# Stepwise substitutions in a nanobody against a sugar-binding protein

The target is a sugar-binding protein from Pseudomonadota, or possibly one domain of it. The site considered here spans several strands and their neighbouring loops, with a mixture of aromatic, aliphatic and charged side chains.

Target sequence: MSAPTENCRHFTSYSGVKLPLKLVGELAAADMGNRNTYFRATYDNAGQLCCCEKIVYGETEFRHCYSYHPDGRLARAEIDDGSDEPQIIDYPA

Starting nanobody (VHH, 115 residues): QLQLVESGGGLVQAGGSMRLSCAASRNVNLDSLGWHRQAPGKQRELVAKIWFEAIKYADSVKGRFTISRDNTKNTVYLQMNSLKVEDTAVYYCAARDYLISGSYWGQGTQVTVSS

Folding the sequences together gives this model.
């Protein structure tokens, strides 16, 4: 089994501009074919989105990493769009 | 296809203010939206951008320029205060669509700051 697919889910797009991203159009492994653009996501045991990557022609276009307060609200987003230093957004409890 | 239209440029005296606008030709989800500028003989440089809930400014404009966004109109604004002669440049709107690599660019608007 390939390690990249074990805890990863794949999506066609996202909606809105709020964080964490609202990923939409989930792809099954059989539907991954020769897609040029897709989103690859990992989730924690509570079902919260931890990492999201936009993949274009096999390369990461951007990466978001998220962490959460104990009550499940977003605590931190690290946004890396590949052009500059990652940006960090903190969300106080 | 997507087009970006800048407006608001022109001539202004040093110390003055100016507001630039950039409107997208159609309603799209944009990863980022912002402003770059190019002075004569220099490379194009980032001025300010918004991506998702993050905002970044070039050090040279921090505290003087403010970027804002109206998502209902797919429009981004650049409020430029305390303008200096070195702010003279062509200002370009730039955007990145969620589906593609690379950016869309506007045609640019000239900002000239006279002493």
């Amino acid at each position: 089994m390939s390690a990249p697919t074990e805890n990863c889910r794949h999506f066609t797009s996202y909606s809105g501009v709020k964080l964490p991203l609202k990923l939409v159009g989930e792809l099954a492994a059989a539907d991954m074919g020769n897609r040029n653009t897709y989103f690859r996501a990992t989730y924690d045991n509570a079902g919260q989105l931890c990492c999201c990557e936009k993949i274009v022609y096999g390369e990461t276009e951007f990466r978001h990493c998220y962490s959460y307060h104990p009550d499940g609200r977003l605590a931190r987003a690290e946004i890396d769009d590949g052009s500059d230093e990652p940006q960090i957004i903190d969300y106080p409890a | 296809q997507l087009q970006l239209v800048e407006s608001g440029g022109g001539l202004v005296q040093a110390g003055g203010s100016m507001r630039l606008s950039c409107a997208a030709s159609r309603n799209v989800n944009l990863d980022s939206l912002g402003w770059h500028r190019q002075a004569p003989g220099k490379q194009r440089e980032l001025v300010a951008k918004i991506w998702f809930e993050a905002i970044k400014y070039a050090d040279s404009v921090k505290g003087r320029f403010t970027i804002s966004r109206d998502n209902t109109k797919n429009t981004v604004y650049l409020q430029m205060n305390s303008l200096k002669v070195e702010d003279t440049a062509v200002y370009y709107c730039a955007a990145r669509d969620y589906l593609i690599s690379g950016s869309y660019w506007g045609q640019g608007t000239q900002v000239t700051v006279s002493s």

Every structure and outcome here is computed, and none is measured. Numbering runs sequentially along each chain and follows no antibody scheme. Target residues are always labelled as such, and all others belong to the binder. Each step modifies the parent sequence, meaning the best design so far.

## Step 1: N29D/R96Y

Predicted binding of the N29D/R96Y variant shows a large gain over the starting sequence, which has no reliable placement on the target. In CDR3, Y96 packs against target E61 and hydrogen bonds to it, while D29 in CDR1 only grazes target V17. The contacts suggest that tyrosine, offering both a ring and a hydroxyl, contributes more, but neither substitution is tested alone. Both are carried forward.

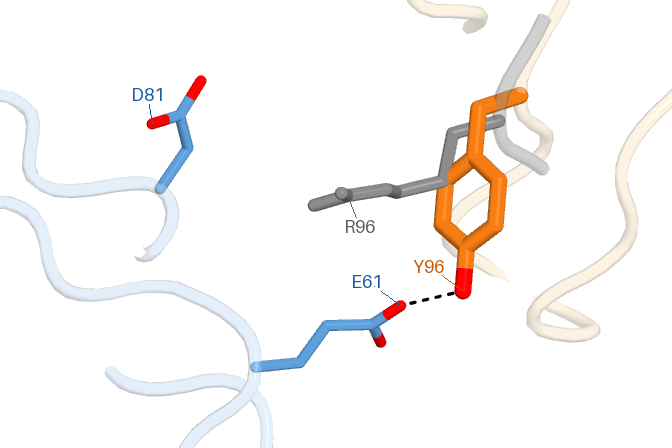
R96Y is shown with target E61 and D81, with the old side chain in gray, the new one in orange and target residues in blue. The close-ups each come from a single predicted structure, whose polar contacts are dashed; the text follows the consensus of the predictions, so the two can differ.

## Step 2: Y98F/L99H

With Y98F/L99H, modelled association deteriorates sharply. In the parent's CDR3, Y98 lies against target Y14, E61 and F62 and makes a backbone hydrogen bond to target K54, while L99 meets target S13, Y14 and F39. The variant removes a hydroxyl and puts a polar ring in place of leucine. It has no dependable pose to show which matters, and the parent sequence stays.

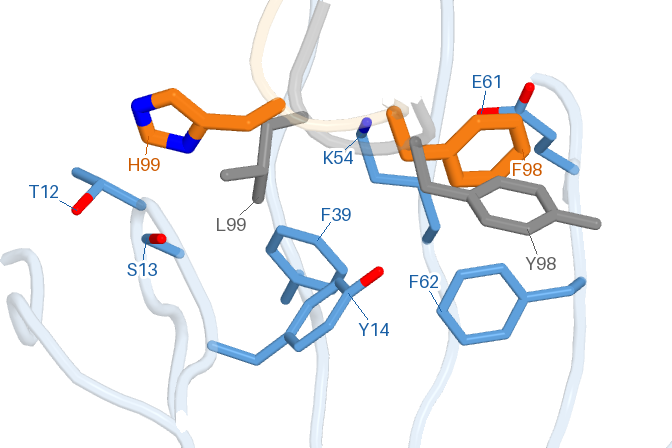
Y98F/L99H is laid onto the parent's pose near target S13, Y14, F39, E61 and F62.

## Step 3: I55L/Y96F/Y98L

Predicted affinity for I55L/Y96F/Y98L falls steeply, and the variant is dropped without a convincing placement. F96 lacks the hydroxyl to bond with target E61, and L98 has no flat ring to offer target Y14 and F62. In CDR2, I55 bonds to target Q87 through its backbone, which leucine could also do, so the CDR3 changes seem the likelier cause.

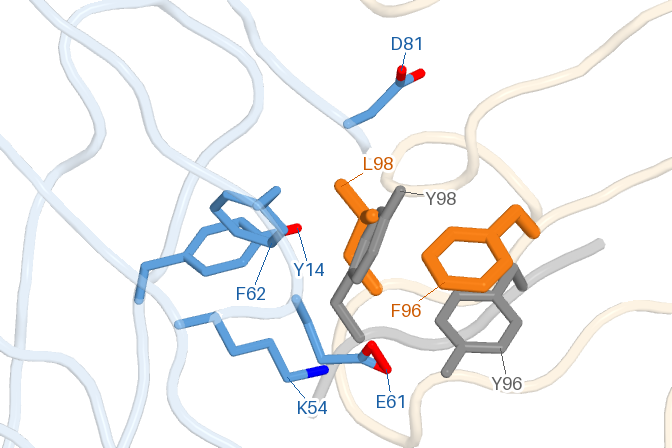
Y98L and Y96F appear with target Y14, K54, E61 and F62.

## Step 4: W51M/Y98I/S101D

For W51M/Y98I/S101D, computed binding shows a large loss against the parent sequence, which is kept. W51 in CDR2 hydrogen bonds to target Y14 and packs against target Y14, F62 and H64, while S101 in CDR3 bonds to target E61. The variant cannot be placed with confidence. Plausibly, it suffers from losing two aromatic side chains and from bringing a carboxylate near an acidic partner.

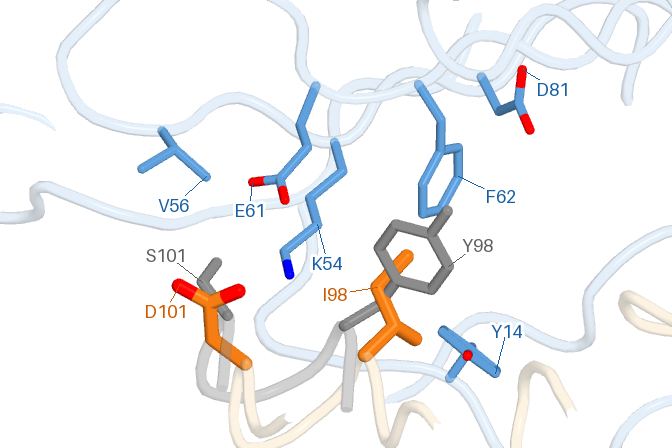
Y98I and S101D appear with target Y14, K54, V56, E61 and F62.

## Step 5: L99H/S103K

With L99H/S103K, predicted association weakens greatly. H99 stays against target Y14 and adds a hydrogen bond to its backbone, but gives up leucine's packing with target S13 and F39. Position 103 makes no lasting contact as serine or lysine.

Elsewhere, L30 in CDR1 loses its backbone bond to target Y14 and its packing with target Y14 and S15. D31 gains a hydrogen bond to target Y14, and W51 reaches target I79 and D80, but these additions apparently do not compensate. The parent sequence stands.

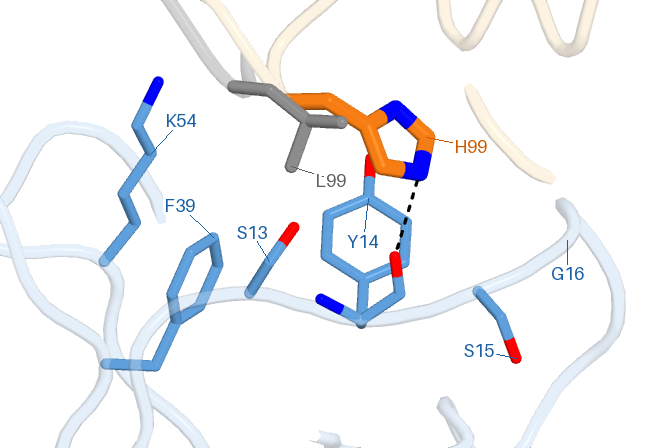
L99H appears with target S13, Y14, S15 and F39.

## Step 6: Y98F/S103K

Predicted affinity for Y98F/S103K drops far below the parent's, and neither substitution is kept. The pair removes a hydroxyl from the ring beside target E61 and adds a positive charge at a position with no stable contact. No reliable pose results, which the parent's contacts do not readily explain. All pairings of Y98F, L99H and S103K lose on this parent, so no single one accounts for every loss.

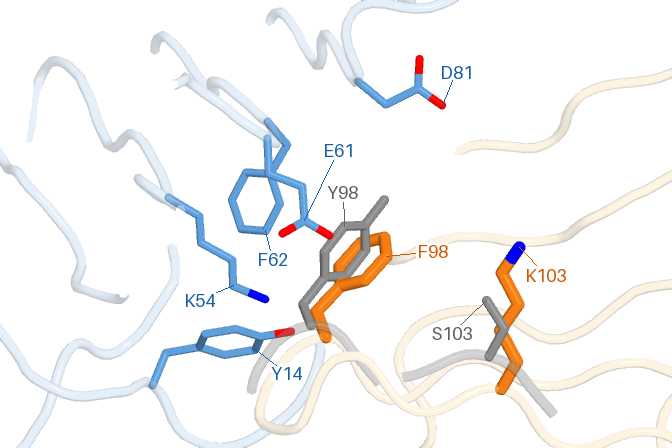
Y98F/S103K is shown with target Y14, K54, E61 and F62.

## Step 7: F52T/A54L/I55Y

Modelled binding of F52T/A54L/I55Y suffers a large loss, leaving the parent sequence in place. In CDR2, F52 nestles among target Y14, V17, K18, L19 and L21, and A54 lightly brushes target I79, Q87 and I89. The variant's placement is uncertain. Threonine is probably too small and polar for the mostly hydrophobic patch around F52, and added bulk at 54 and 55 may crowd the neighbouring target strand.

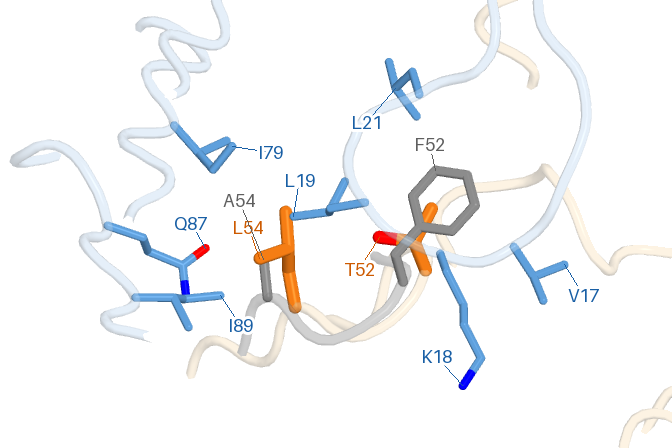
F52T and A54L appear with target V17, L19, L21, I79, Q87 and I89.

## Step 8: Y96N/Y98I/S101T

With Y96N/Y98I/S101T, computed association deteriorates severely. All three parent residues contact target E61. Asparagine and threonine can still donate hydrogen bonds, but the first has less reach than tyrosine and the second is bulkier than serine, while isoleucine removes a ring. Shape may therefore matter as much as polarity. The variant finds no trustworthy pose and is set aside.

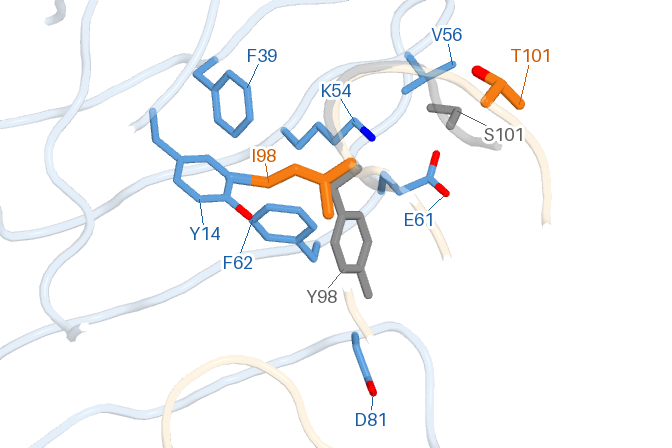
Y98I and S101T appear with target Y14, K54, V56, E61 and F62.

## Step 9: F52Y/Y98F/S101L

Expected affinity for F52Y/Y98F/S101L goes down sharply, so the parent sequence remains. Both rings survive, yet the binder has no clear placement. Leucine cannot reproduce the serine hydroxyl's bonding to target E61, and a new hydroxyl at 52 may fit poorly near target L19 and L21.

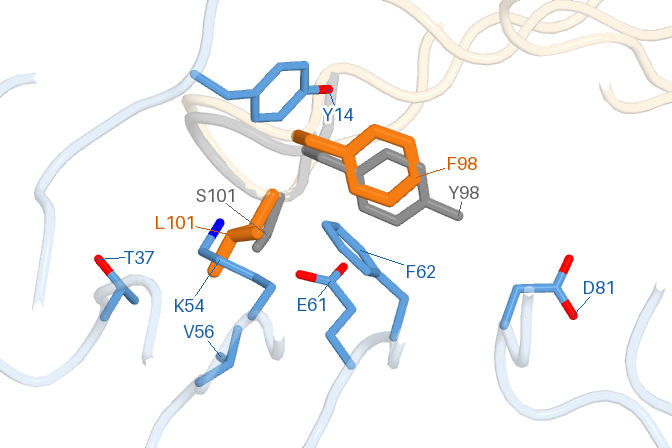
Y98F and S101L are laid onto the parent's pose near target Y14, K54, V56, E61 and F62.

## Step 10: F52I/S101V

For F52I/S101V, predicted binding is far poorer than the parent's. Isoleucine keeps position 52 hydrophobic but trades a broad ring for a branched chain, and valine has no hydroxyl for target E61. Either could explain why no well-defined complex emerges. Neither is carried forward.

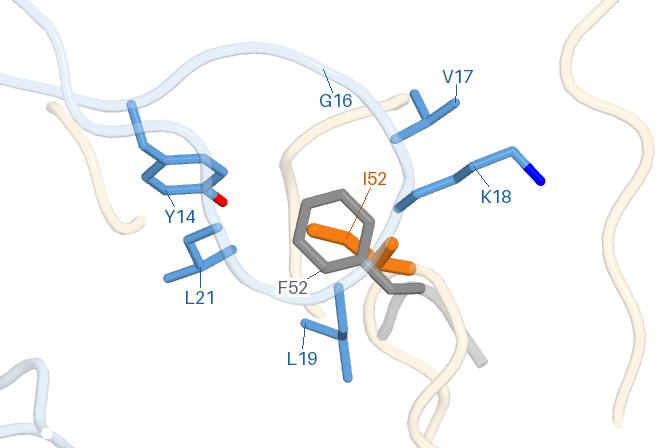
F52I appears with target Y14, V17, K18, L19 and L21.

## Step 11: L30G/L99S

With L30G/L99S, modelled association is much weaker, and the parent sequence is retained. Both leucines pack against target Y14, with L30 also meeting target S15 and L99 meeting target S13 and F39. Shrinking both at once may leave too little surface against this loop, although the variant's pose is too uncertain to confirm it.

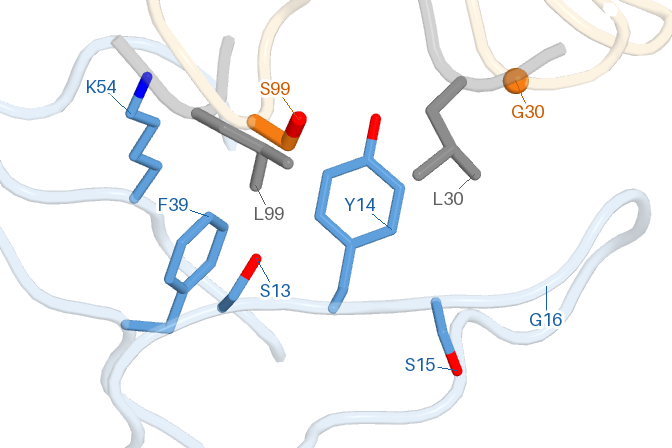
L30G/L99S is shown with target S13, Y14, S15 and F39.

## Step 12: E53I/Y98L/L99Q

Predicted affinity for E53I/Y98L/L99Q falls heavily. In the parent's CDR2, E53 rests on target L19 and hydrogen bonds to that residue's backbone and to target Y91. An isoleucine side chain can make neither bond, and the other two substitutions reshape the surface facing target Y14. With no credible pose to separate these effects, the variant is discarded.

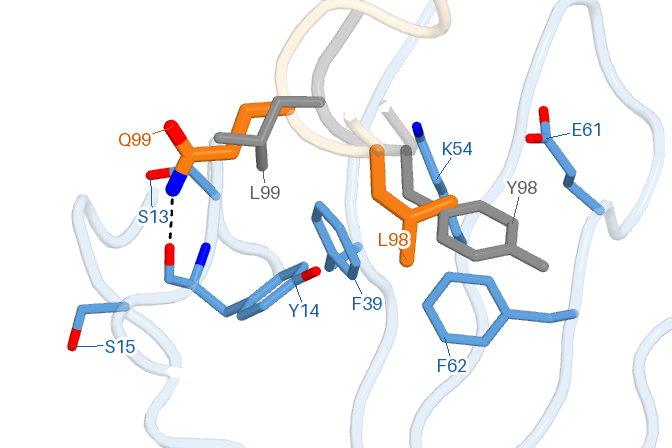
Y98L and L99Q appear with target S13, Y14, F39, E61 and F62.

## Step 13: I55D/Y96F/S101G

Computed binding of I55D/Y96F/S101G shows a large loss, and the parent sequence is unchanged. Positions 96 and 101 both lose hydroxyls suited to target E61, while aspartate adds a charge where the backbone meets target Q87. The binder no longer settles into a reliable position, perhaps because the target carboxylate is deprived of its partners.

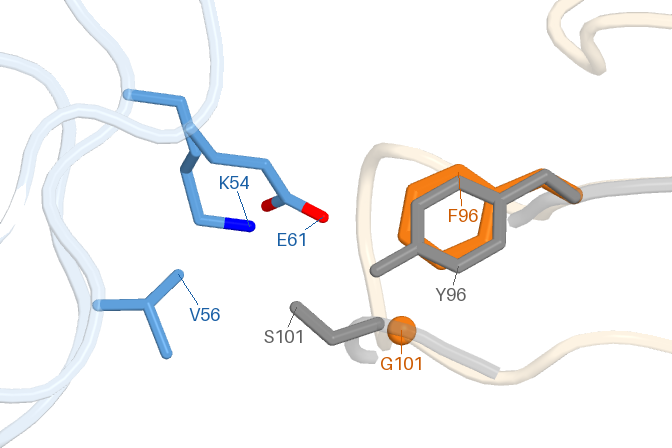
Y96F and S101G are laid onto the parent's pose near target K54, V56 and E61.

## Step 14: L30G/D31F/L99H

With L30G/D31F/L99H, predicted association improves greatly, and this variant becomes the parent sequence. G30 sheds leucine's packing but keeps the backbone bond to target Y14. H99 leaves target S13 and F39, packs against target Y14 and bonds to its backbone, and uses its own backbone to bond with target K54. D29 now rests on target V17 and W51 reaches target I79 and D81, although E53 loses its contacts with target L19 and Y91.

L30G and L99H each appear earlier in a losing pair, so context evidently matters. Unlike in step 5, positions 30 and 99 both hydrogen bond to target Y14. Position 31 has no persistent contact before or after, so any effect of F31 may be indirect, through loop shape or the removal of a charge.

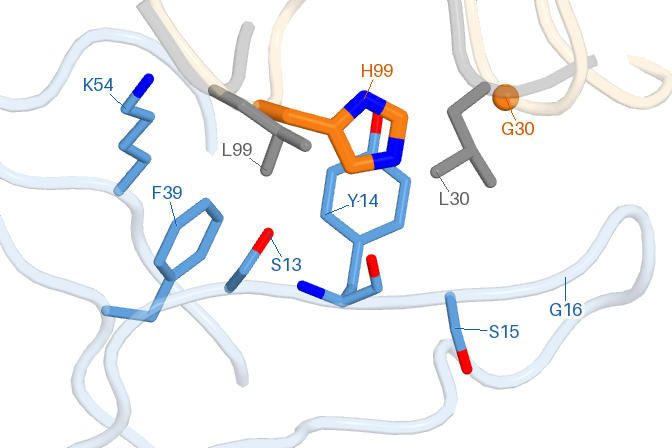
L99H and L30G appear with target S13, Y14, S15, F39 and K54.

## Step 15: F52I/I55E

Predicted affinity for F52I/I55E goes down steeply, and the pair is not kept. I52 still touches target V17, K18 and L19 but loses the ring's contacts with target Y14, L21 and H64. E55 preserves the backbone bond to target Q87. E53 trades target I89 for target Y91, G30 loses its bond to target Y14, and W51 parts from target D81. Poorer filling at 52 is a reasonable explanation, though the new charge may contribute.

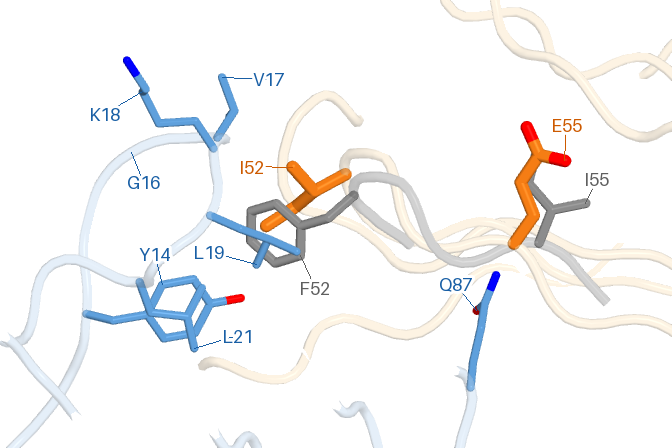
F52I/I55E is shown with target Y14, V17, K18, L19, L21 and Q87.

## Step 16: W51I/F52M

For W51I/F52M, modelled binding falls far short of the parent sequence, which stays. W51 covers target F62, H64, I79 and D81, and F52 fills the adjacent patch. Both replacements are hydrophobic, yet no dependable pose is found, suggesting that this surface prefers broad, rigid rings.

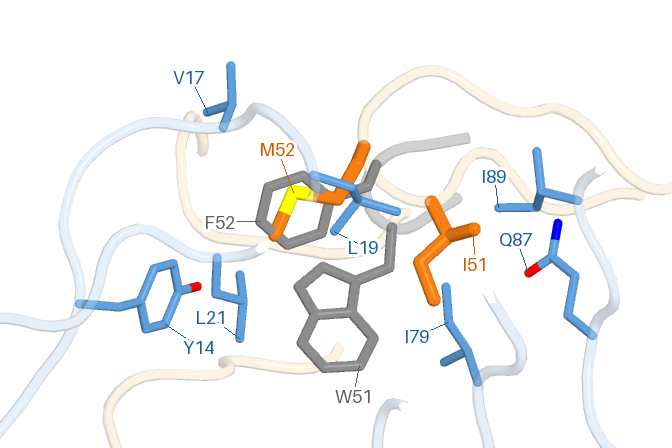
W51I/F52M is shown with target Y14, V17, L19, L21 and I79.

## Step 17: Y98F/G102E

With Y98F/G102E, computed association improves, and both substitutions are kept. F98 retains the packing with target Y14, E61 and F62 and the backbone bond to target K54, and adds contact with target D81. K49 gains a hydrogen bond to target S83, and E53 leaves target I89 to pack and bond with target Y91.

Position 102 makes no lasting contact either way, so contacts do not reveal its role. The hydroxyl at 98 appears dispensable in this setting, but the gain cannot be assigned to either substitution alone.

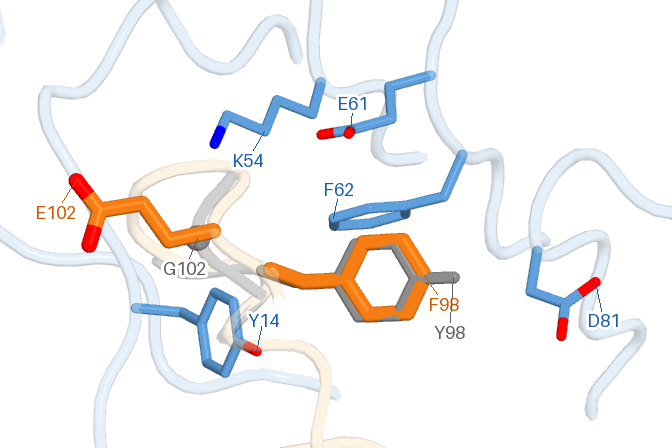
Y98F/G102E is shown with target Y14, K54, E61, F62 and D81.

## The resulting design

The best design overall carries N29D/L30G/D31F/R96Y/Y98F/L99H/G102E. Its interface is modelled with confidence, and its predicted binding is far better than the starting nanobody's.

Final sequence: QLQLVESGGGLVQAGGSMRLSCAASRNVDGFSLGWHRQAPGKQRELVAKIWFEAIKYADSVKGRFTISRDNTKNTVYLQMNSLKVEDTAVYYCAAYDFHISESYWGQGTQVTVSS

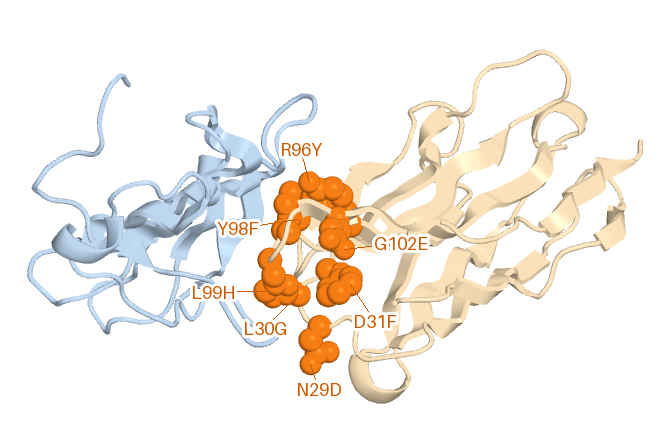
The whole final complex is shown with the target in pale blue, the binder in pale orange and side chains that differ from the start as orange spheres.

## What this target wants from a binder

The predictions favor an aromatic core: W51 over target F62, H64 and I79, F52 against the loop from target Y14 to L21, and a ring at 98 beside target Y14 and F62. Every variant that removes one of these rings fares much worse, though always in company with other substitutions.

Around that core, they favor hydroxyl-bearing Y96 and S101 for target E61. Target Y14 is held by hydrogen bonds from G30 and H99, a combination seen only alongside F31. At the rim, K49 and K56 form salt bridges with target D81 and D84 respectively, although neither lysine is varied. E53 meets target Y91, small A54 fits against target I79 and Q87, and the backbone of I55 bonds to target Q87.

The modelled outcomes argue against non-aromatic replacements in the core, removing the donors around target E61, and shrinking positions 30 and 99 together. They also favor judging substitutions in combination, since one that belongs to a losing variant can belong to a winning one when its neighbours change.